Client: An arginine on one of the target's helices meets an aspartate on my nanobody. The target is an ArsR family DNA-binding transcriptional regulator from Sphingomonas.

Target sequence: MTKHRHQLAALDSDFLKVLAGRTRIMLLWELYEGEKSVGDVAKAINIQDTAASQQLSILKAAGLVSTRREGQRTFYSLVNEDARQLLAAVREMTMKSEAEAVE

Starting nanobody: QVQLVESGGGLVQAGGSLRLSCAASGSNLSDFDNGWYRQAPGKERELVAAILPEGGITYYADSVKGRFTISRDNAKNTVYLQMNSLKPEDTAVYYCAAYDDTPKGTYWGQGTQVTVSS

This is the structural model for those sequences.
Amino acid sequence: MTKHRHQLAALDSDFLKVLAGRTRIMLLWELYEGEKSVGDVAKAINIQDTAASQQLSILKAAGLVSTRREGQRTFYSLVNEDARQLLAAVREMTMKSEAEAVE
Amino acid sequence: QVQLVESGGGLVQAGGSLRLSCAASGSNLSDFDNGWYRQAPGKERELVAAILPEGGITYYADSVKGRFTISRDNAKNTVYLQMNSLKPEDTAVYYCAAYDDTPKGTYWGQGTQVTVSS
């Protein structure tokens, strides 16, 4: 029981930590509505292609995004439904908190 | 300014092992996403393994899972890649990387050659 609880907490922590990177969050939001190439997503969030590629590789290894090749171009898409749900929940919370701060 | 220096590459027979080291100066690696990447001739640079800040969460490419282990020694400011059960397909230049979560973002080492003969 205690060992199982520690294992679950570790998994929860790992999931949250991979999502906690500012660049990784921005990349996931760019992919939220559909796939994009490395160049398109890098341009959208104003970072260098190599940084986007490196961070997307981490997200892919973490099982959050997948790739599709079309010719010489690689497209990334957000495929992890738990990540999608968490992103939406967090955005809703931050939007609600921002609205309540206006008095 | 961050500098990364890889070492430990070389020629090894298939089934053998190598340990790569990436020593950093100019910043503490524990604050960065750290990783090992590799590039074979005519191919794109690909992620091999990554280790994140605090807690040391690791990720691996499917092609190396169970064979390679990334680790970090914060006291030595060094990231390691233990490579076991090496295959000819692992032949590549291996690069250490550190990403500091800024738009400019990534610091790279100069690379170390790993050659696996059959």
């Amino acid at each position: 029981m205690t060992k199982h609880r520690h294992q679950l907490a570790a998994l929860d922590s790992d999931f949250l930590k991979v999502l906690a990177g500012r660049t990784r969050i921005m990349l996931l939001w760019e992919l939220y509505e559909g796939e994009k190439s490395v160049g398109d997503v890098a341009k959208a969030i104003n970072i260098q292609d190599t940084a986007a590629s490196q961070q997307l590789s981490i997200l892919k290894a973490a099982g959050l995004v997948s790739t599709r090749r079309e010719g010489q171009r690689t497209f990334y898409s957000l495929v992890n439904e738990d990540a999608r749900q968490l992103l939406a929940a967090v955005r809703e919370m931050t939007m609600k908190s921002e609205a309540e701060a206006v008095e | 300014q961050v500098q990364l220096v890889e070492s430990g590459g070389g020629l090894v027979q298939a089934g053998g092992s190598l340990r790569l080291s990436c020593a950093a100066s100019g910043s503490n690696l524990s604050d960065f996403d750290n990783g090992w990447y590799r590039q074979a001739p005519g191919k794109e640079r690909e992620l091999v393994a990554a280790i994140l800040p605090e807690g040391g969460i690791t990720y691996y490419a499917d092609s190396v899972k169970g064979r390679f282990t990334i680790s970090r020694d914060n006291a030595k400011n060094t990231v390691y890649l233990q490579m076991n059960s090496l295959k000819p397909e692992d032949t590549a230049v291996y690069y250490c990387a550190a990403y500091d979560d800024t738009p400019k973002g990534t610091y790279w080492g100069q690379g170390t050659q790993v050659t696996v003969s059959s």

What surrounds that arginine?

Consultant: The structures and binding effects here are a model's predictions, presumably reasonable but unmeasured. Numbering is sequential along each chain, with no antibody scheme.

That arginine is target R24, which forms a salt bridge with D33 in the binder's CDR1. In CDR3, binder D101 meets target R22 and T23, while binder Y99 lies against target T23, A51 and Q55. In CDR2, binder L52 and Y59 cover a nonpolar patch made of target V18, I58, A61 and A62.

Client: The first trial is E54L/Y99K. Gain, loss or no change?

Consultant: A large predicted loss. In the baseline, the backbone of binder E54 hydrogen-bonds to target K17, and binder Y99 hydrogen-bonds to target T23. The variant has no reliable placement on the target. Trading a broad ring for a flexible, charged lysine may be costly, but either mutation could be responsible.

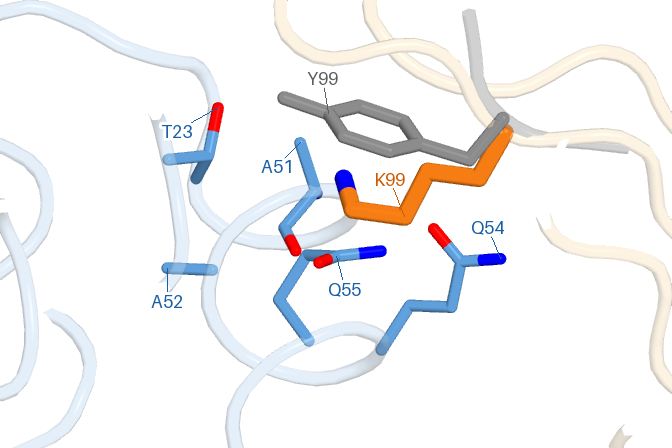
Y99K laid onto the earlier design's pose, with the old side chain gray, the new one orange, and target T23, A51, Q54 and Q55 blue. These views use one predicted model apiece and draw its polar contacts as dashes; only those that persist from model to model count as bonds in the text.

Client: How does D33L/Y99I rate: helps, hurts or neutral?

Consultant: It hurts predicted binding badly, and no dependable complex emerges. Leucine cannot reproduce binder D33's salt bridge to target R24 or its hydrogen bond to target Q55. Isoleucine also lacks the tyrosine's flat face, so there are plausible causes at both positions.

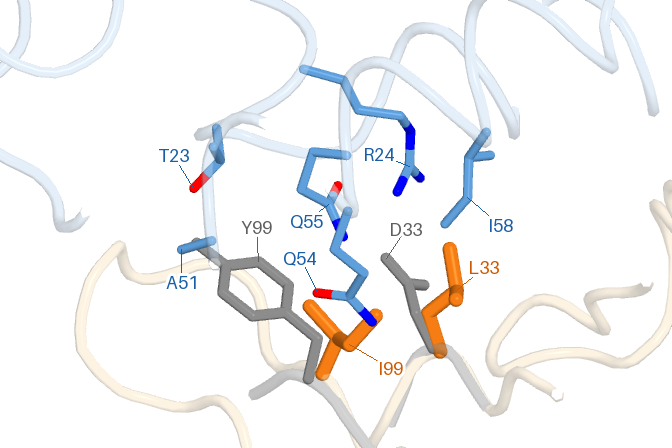
D33L/Y99I laid onto the earlier design's pose, near target T23, R24, A51 and Q55.

Client: Is binding diminished in the D33S/Y59F/Y99L variant?

Consultant: Yes, sharply, in the prediction, with the binding arrangement left uncertain. Serine offers target R24 no charge, and leucine removes the ring beside target T23. Y59F, facing target V18, A61 and A62, only deletes a hydroxyl, but its share cannot be separated out.

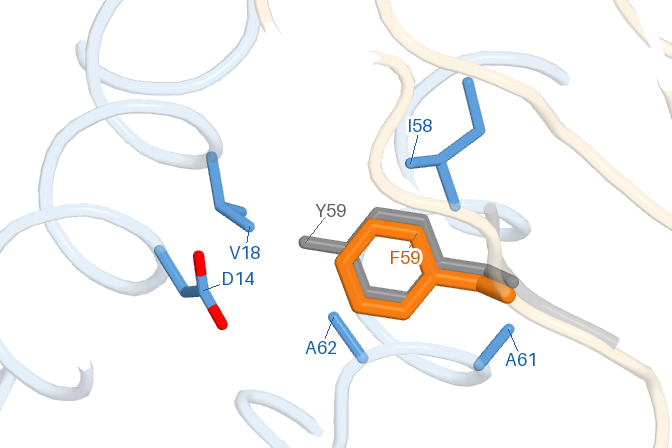
Y59F beside target V18, I58, A61 and A62.

Client: Is D101Y alone a gain, a loss or no change?

Consultant: A large computed loss. Binder D101 rests against target R22 and hydrogen-bonds to the backbone of R22 and T23, as well as to T23's side chain. Carboxylates suit the exposed backbone amides at the start of a helix. The variant finds no convincing fit, probably because a bulky neutral ring cannot fill that role.

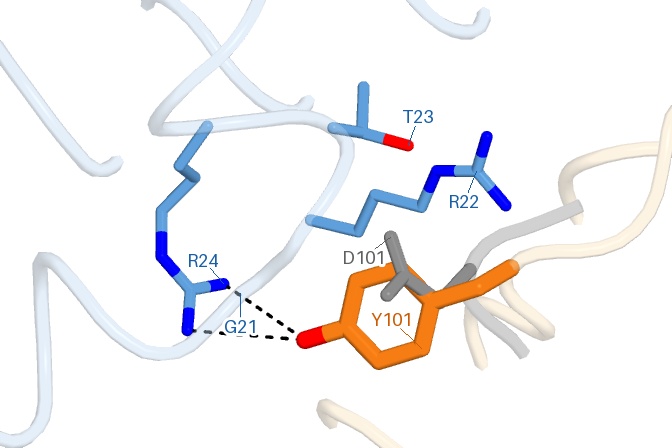
D101Y with target G21, R22, T23 and R24.

Client: Does E54S/Y59F/Y99T help, hurt or do neither?

Consultant: It is predicted to hurt greatly, leaving no trustworthy contacts to inspect. Serine could in principle keep the backbone bond to target K17, and phenylalanine retains a ring for the nonpolar patch. I suspect threonine is too short to span target T23, A51 and Q55, though it is not isolated here.

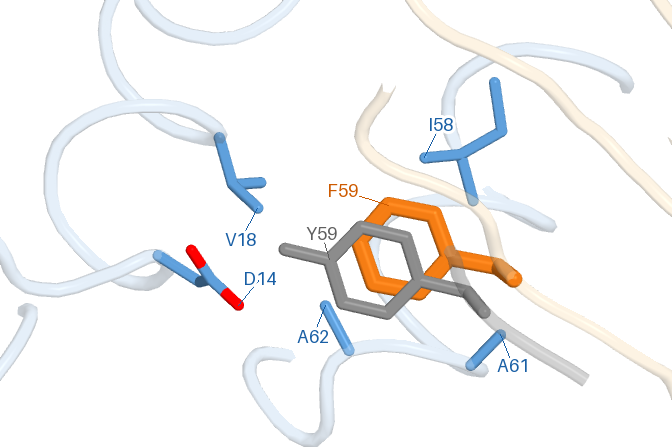
Y59F among target D14, V18, I58, A61 and A62.

Client: Does I57V/Y99F diminish binding?

Consultant: No, modelled binding is about the same, so the starting design remains the baseline. Binder V57 still touches target D14 and adds K17. Binder F99 loses the hydrogen bond to target T23 but lies against T23, A51, Q54 and Q55. Together with the earlier replacements, this suggests the ring matters more than its hydroxyl.

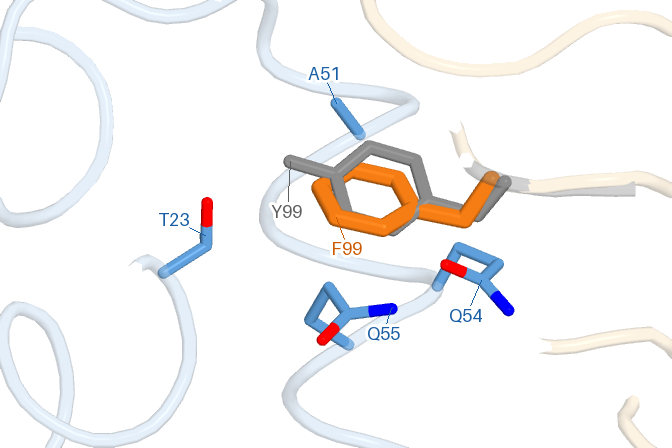
Y99F with target T23, A51, Q54 and Q55.

Client: Gain, loss or no change from N28L/T106D?

Consultant: A predicted gain, and both mutations enter the baseline. Binder position 28 has no persistent contact before or after. Binder T106 hydrogen-bonds to target Q54, whereas D106 bonds to target Q48 and T50 and sits against T50 and A51. Binder P103 and K104 also engage target Q48, and binder Y37 bonds to the backbone of target Q54.

Aspartate accepts hydrogen bonds well, which may suit this polar edge, but N28L could contribute too.

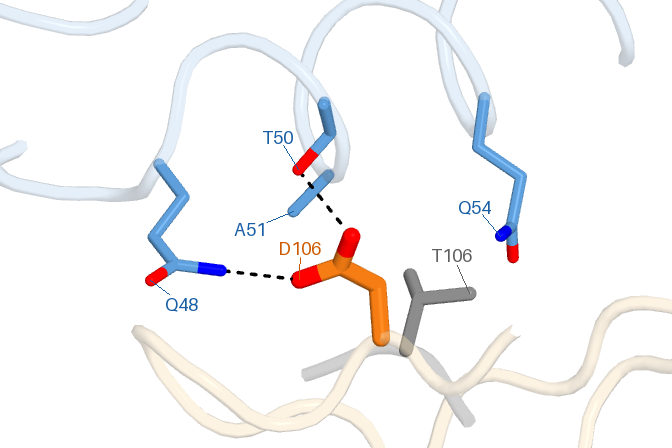
T106D with target Q48, T50, A51 and Q54.

Client: Would you rate D33N/D101G helpful, harmful or neutral?

Consultant: Very harmful to predicted binding, with no clear docking arrangement. Asparagine keeps roughly the shape of binder D33 but loses the charge facing target R24. Glycine removes the side chain that bonds to target R22 and T23. Either missing carboxylate might explain it.

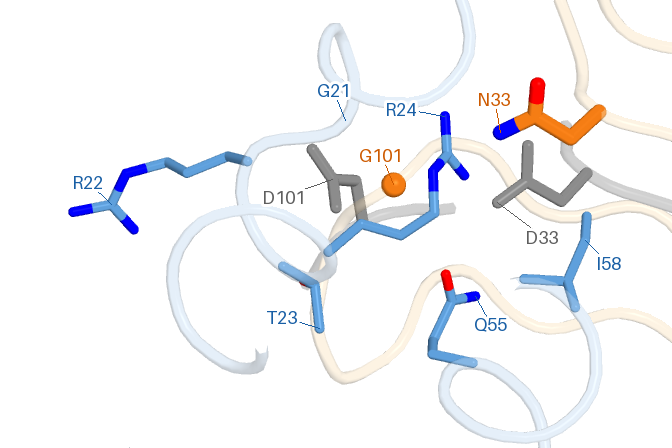
D33N/D101G near target R22, T23, R24 and Q55.

Client: Is binding diminished by D33Y on its own?

Consultant: Yes, the expected drop is large, and the binder cannot be placed with any certainty. Its D33 pairs with target R24, bonds to Q55 and touches I58. Tyrosine removes the charge and may crowd the site. Every replacement tried here lacks the acid, so the lost salt bridge is a reasonable common explanation.

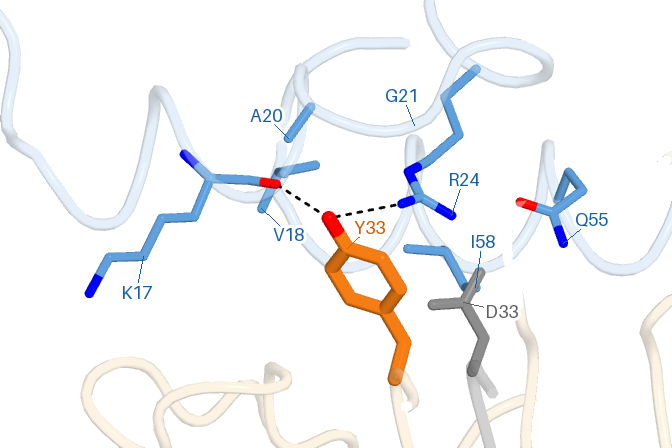
D33Y with target V18, R24, Q55 and I58.

Client: What about Y59L: gain, loss or no change?

Consultant: A computed gain, and L59 is carried forward. Binder Y59 touches target V18, I58, A61 and A62, while leucine reaches only A61 and A62. The reduced contact doesn't explain the improvement. Perhaps a smaller nonpolar side chain sits more comfortably against those alanines.

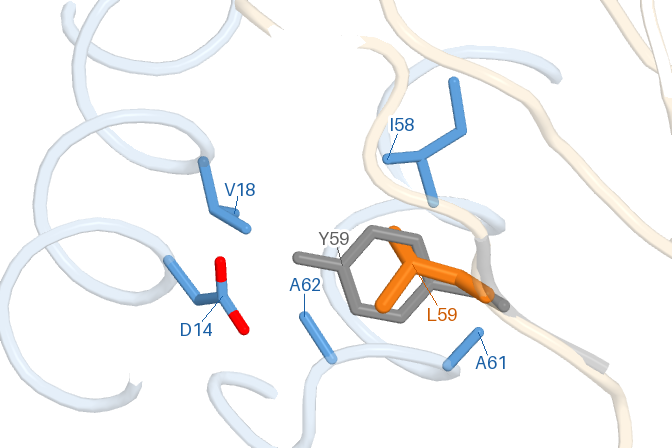
Y59L beside target V18, I58, A61 and A62.

Client: Rate L52E: helps, hurts or neutral?

Consultant: It hurts severely in the model, which yields no credible complex. Binder L52 nestles against target V18 and I58. Glutamate would presumably have to shed water to sit on those hydrocarbon side chains, which offer its charge nothing in return.

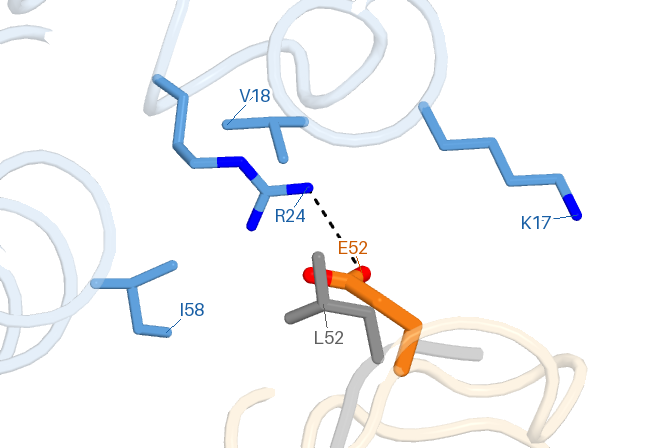
L52E with target K17, V18, R24 and I58.

Client: Is binding diminished in the L52Y/K104R variant?

Consultant: Yes, predicted binding falls steeply, and the pose is unresolved. Tyrosine may be too large for the leucine's place against target V18 and I58. Binder K104 touches target Q48, and arginine preserves its charge. That looks like the milder mutation, but this trial cannot separate them.

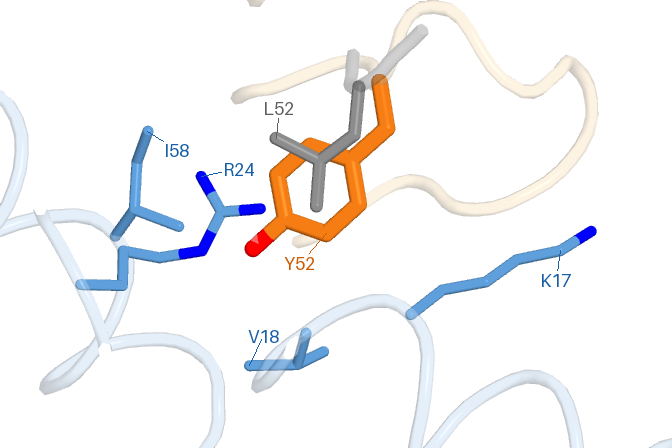
L52Y with target K17, V18, R24 and I58.

Client: Does E54V/D100E/D101E bring a gain, a loss or no change?

Consultant: A modelled gain, and all three join the baseline. Binder V54 touches target K17 as the glutamate does, and binder position 100 still makes no lasting contact. Binder E101 keeps the hydrogen bonds to target R22 and T23 and adds packing against T23.

Elsewhere, the backbones of binder A98 and Y99 now bond to target Q54, and binder E44 settles against target R69. Binder A50 leaves target I58, and binder P103 leaves target I47 and Q48. The longer acid may let CDR3 reseat while holding its anchor, but no single mutation can take the credit.

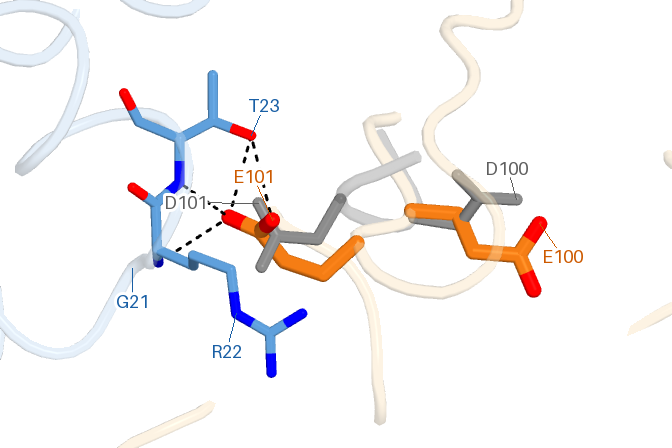
D100E/D101E with target G21, R22 and T23.

Client: Is I57A helpful, harmful or neutral?

Consultant: Neutral in the prediction, so the baseline keeps I57. That isoleucine touches target D14 and K17, while alanine retains only K17. The contact with D14 apparently adds little, consistent with valine also being tolerated here.

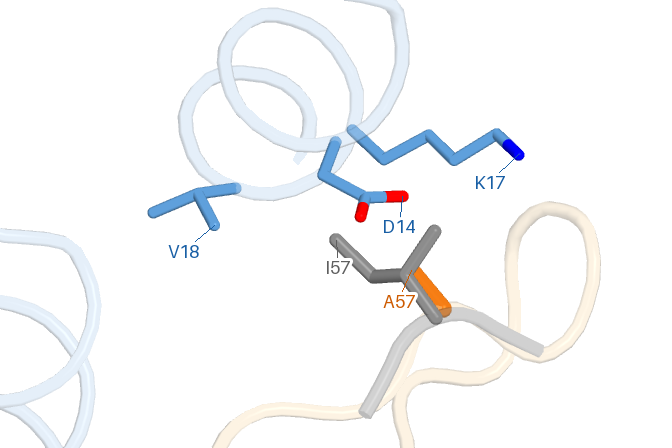
I57A near target D14, K17 and V18.

Client: Does K104R by itself diminish binding?

Consultant: No, computed binding is essentially unchanged, and K104 stays. The lysine lies against target I47, close to the like charge of target R22. Arginine keeps the I47 contact and bonds to the backbone of target I45. Possibly offsetting that, binder E44 loses its packing with target R69, and binder A98 its bond to target Q54. This points to L52Y as the trouble in the earlier pair, although the baseline differs.

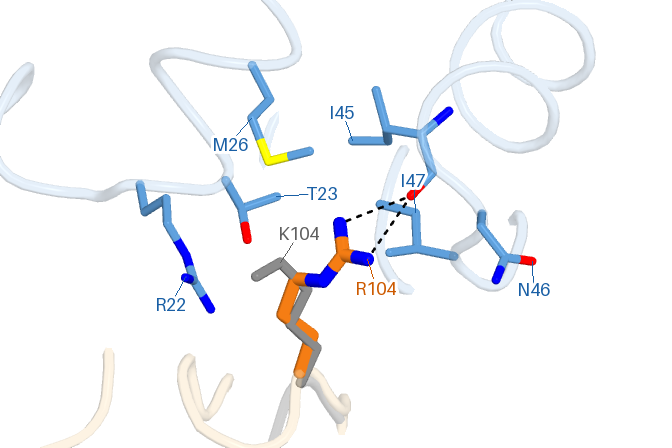
K104R with target R22, M26, I45 and I47.

Client: Gain, loss or no change from P53A/K104R?

Consultant: No appreciable change is predicted, and neither is kept. Binder position 53 has no stable target contact as proline or alanine, and binder R104 again meets target I45 and I47. Binder V54 picks up target A20, while the backbone of binder Y99 loses its bond to target Q54. These exchanges seem to balance.

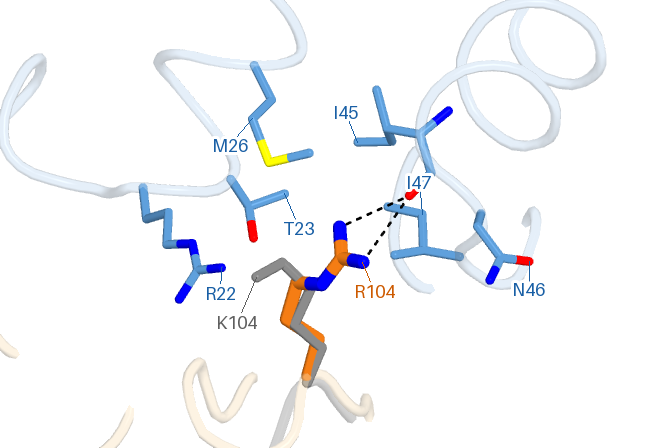
K104R beside target R22, I45, N46 and I47.

Client: How would you rate L59Y: helps, hurts or neutral?

Consultant: It hurts predicted binding, so L59 stays. The leucine now touches only target A62, whereas tyrosine reaches V18, A61 and A62. Binder A50 regains target I58, but binder I57 loses target K17. The contacts give no clear cause, yet leucine comes out ahead of tyrosine in both backgrounds.

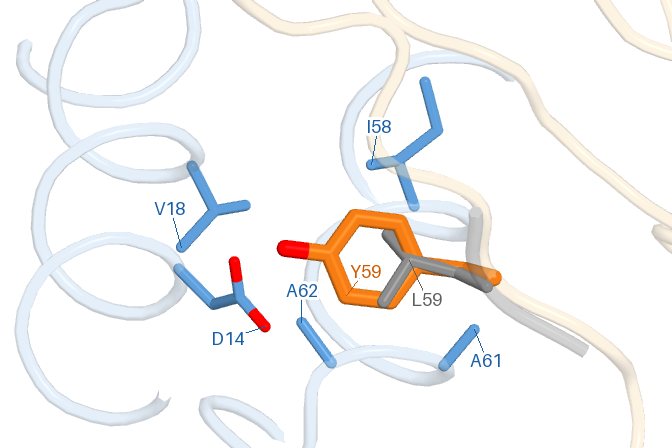
L59Y beside target V18, I58, A61 and A62.

Client: Which design is best overall?

Consultant: The one carrying N28L/E54V/Y59L/D100E/D101E/T106D. It is predicted to bind far better than the starting nanobody, and its interface is modelled with confidence.

Final sequence: QVQLVESGGGLVQAGGSLRLSCAASGSLLSDFDNGWYRQAPGKERELVAAILPVGGITLYADSVKGRFTISRDNAKNTVYLQMNSLKPEDTAVYYCAAYEETPKGDYWGQGTQVTVSS

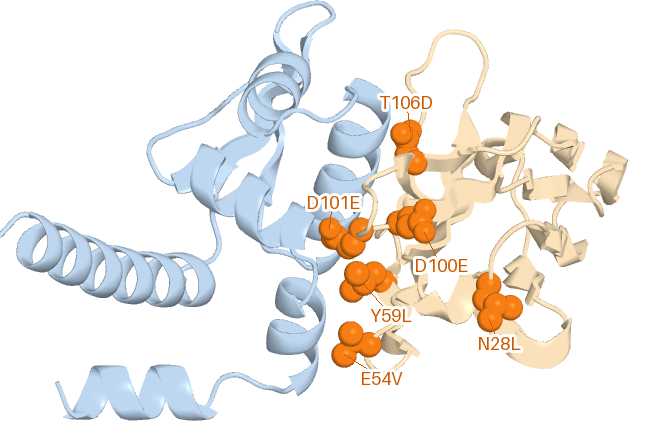
The whole final complex, with the target pale blue, the binder pale orange and the side chains that differ from the start as orange spheres.

Client: So what does this target want from a binder?

Consultant: The predictions favor acidic anchors with well-sized nonpolar side chains alongside. That means aspartate at binder position 33 for target R24, and an acid at 101 for the backbone of target R22 and T23. Binder position 99 appears to need an aromatic ring across target T23, A51 and Q55. Leucine suits binder position 52, against target V18 and I58, and position 59, against target A62.

Aspartate at binder position 106 fits beside target T50, though its benefit is not isolated. The framework also takes part, untested by mutation: binder Y37 and W108 meet target Q54, and binder E44 pairs with target R69. Binder positions 57 and 104 tolerate the modest substitutions tried.

The predictions argue against removing the acid at 33 or 101, losing the ring at 99, or putting charge, and probably bulk, at 52. They also warn against choosing a side chain just because it touches more of the target: at 59, the smaller leucine is favored over tyrosine.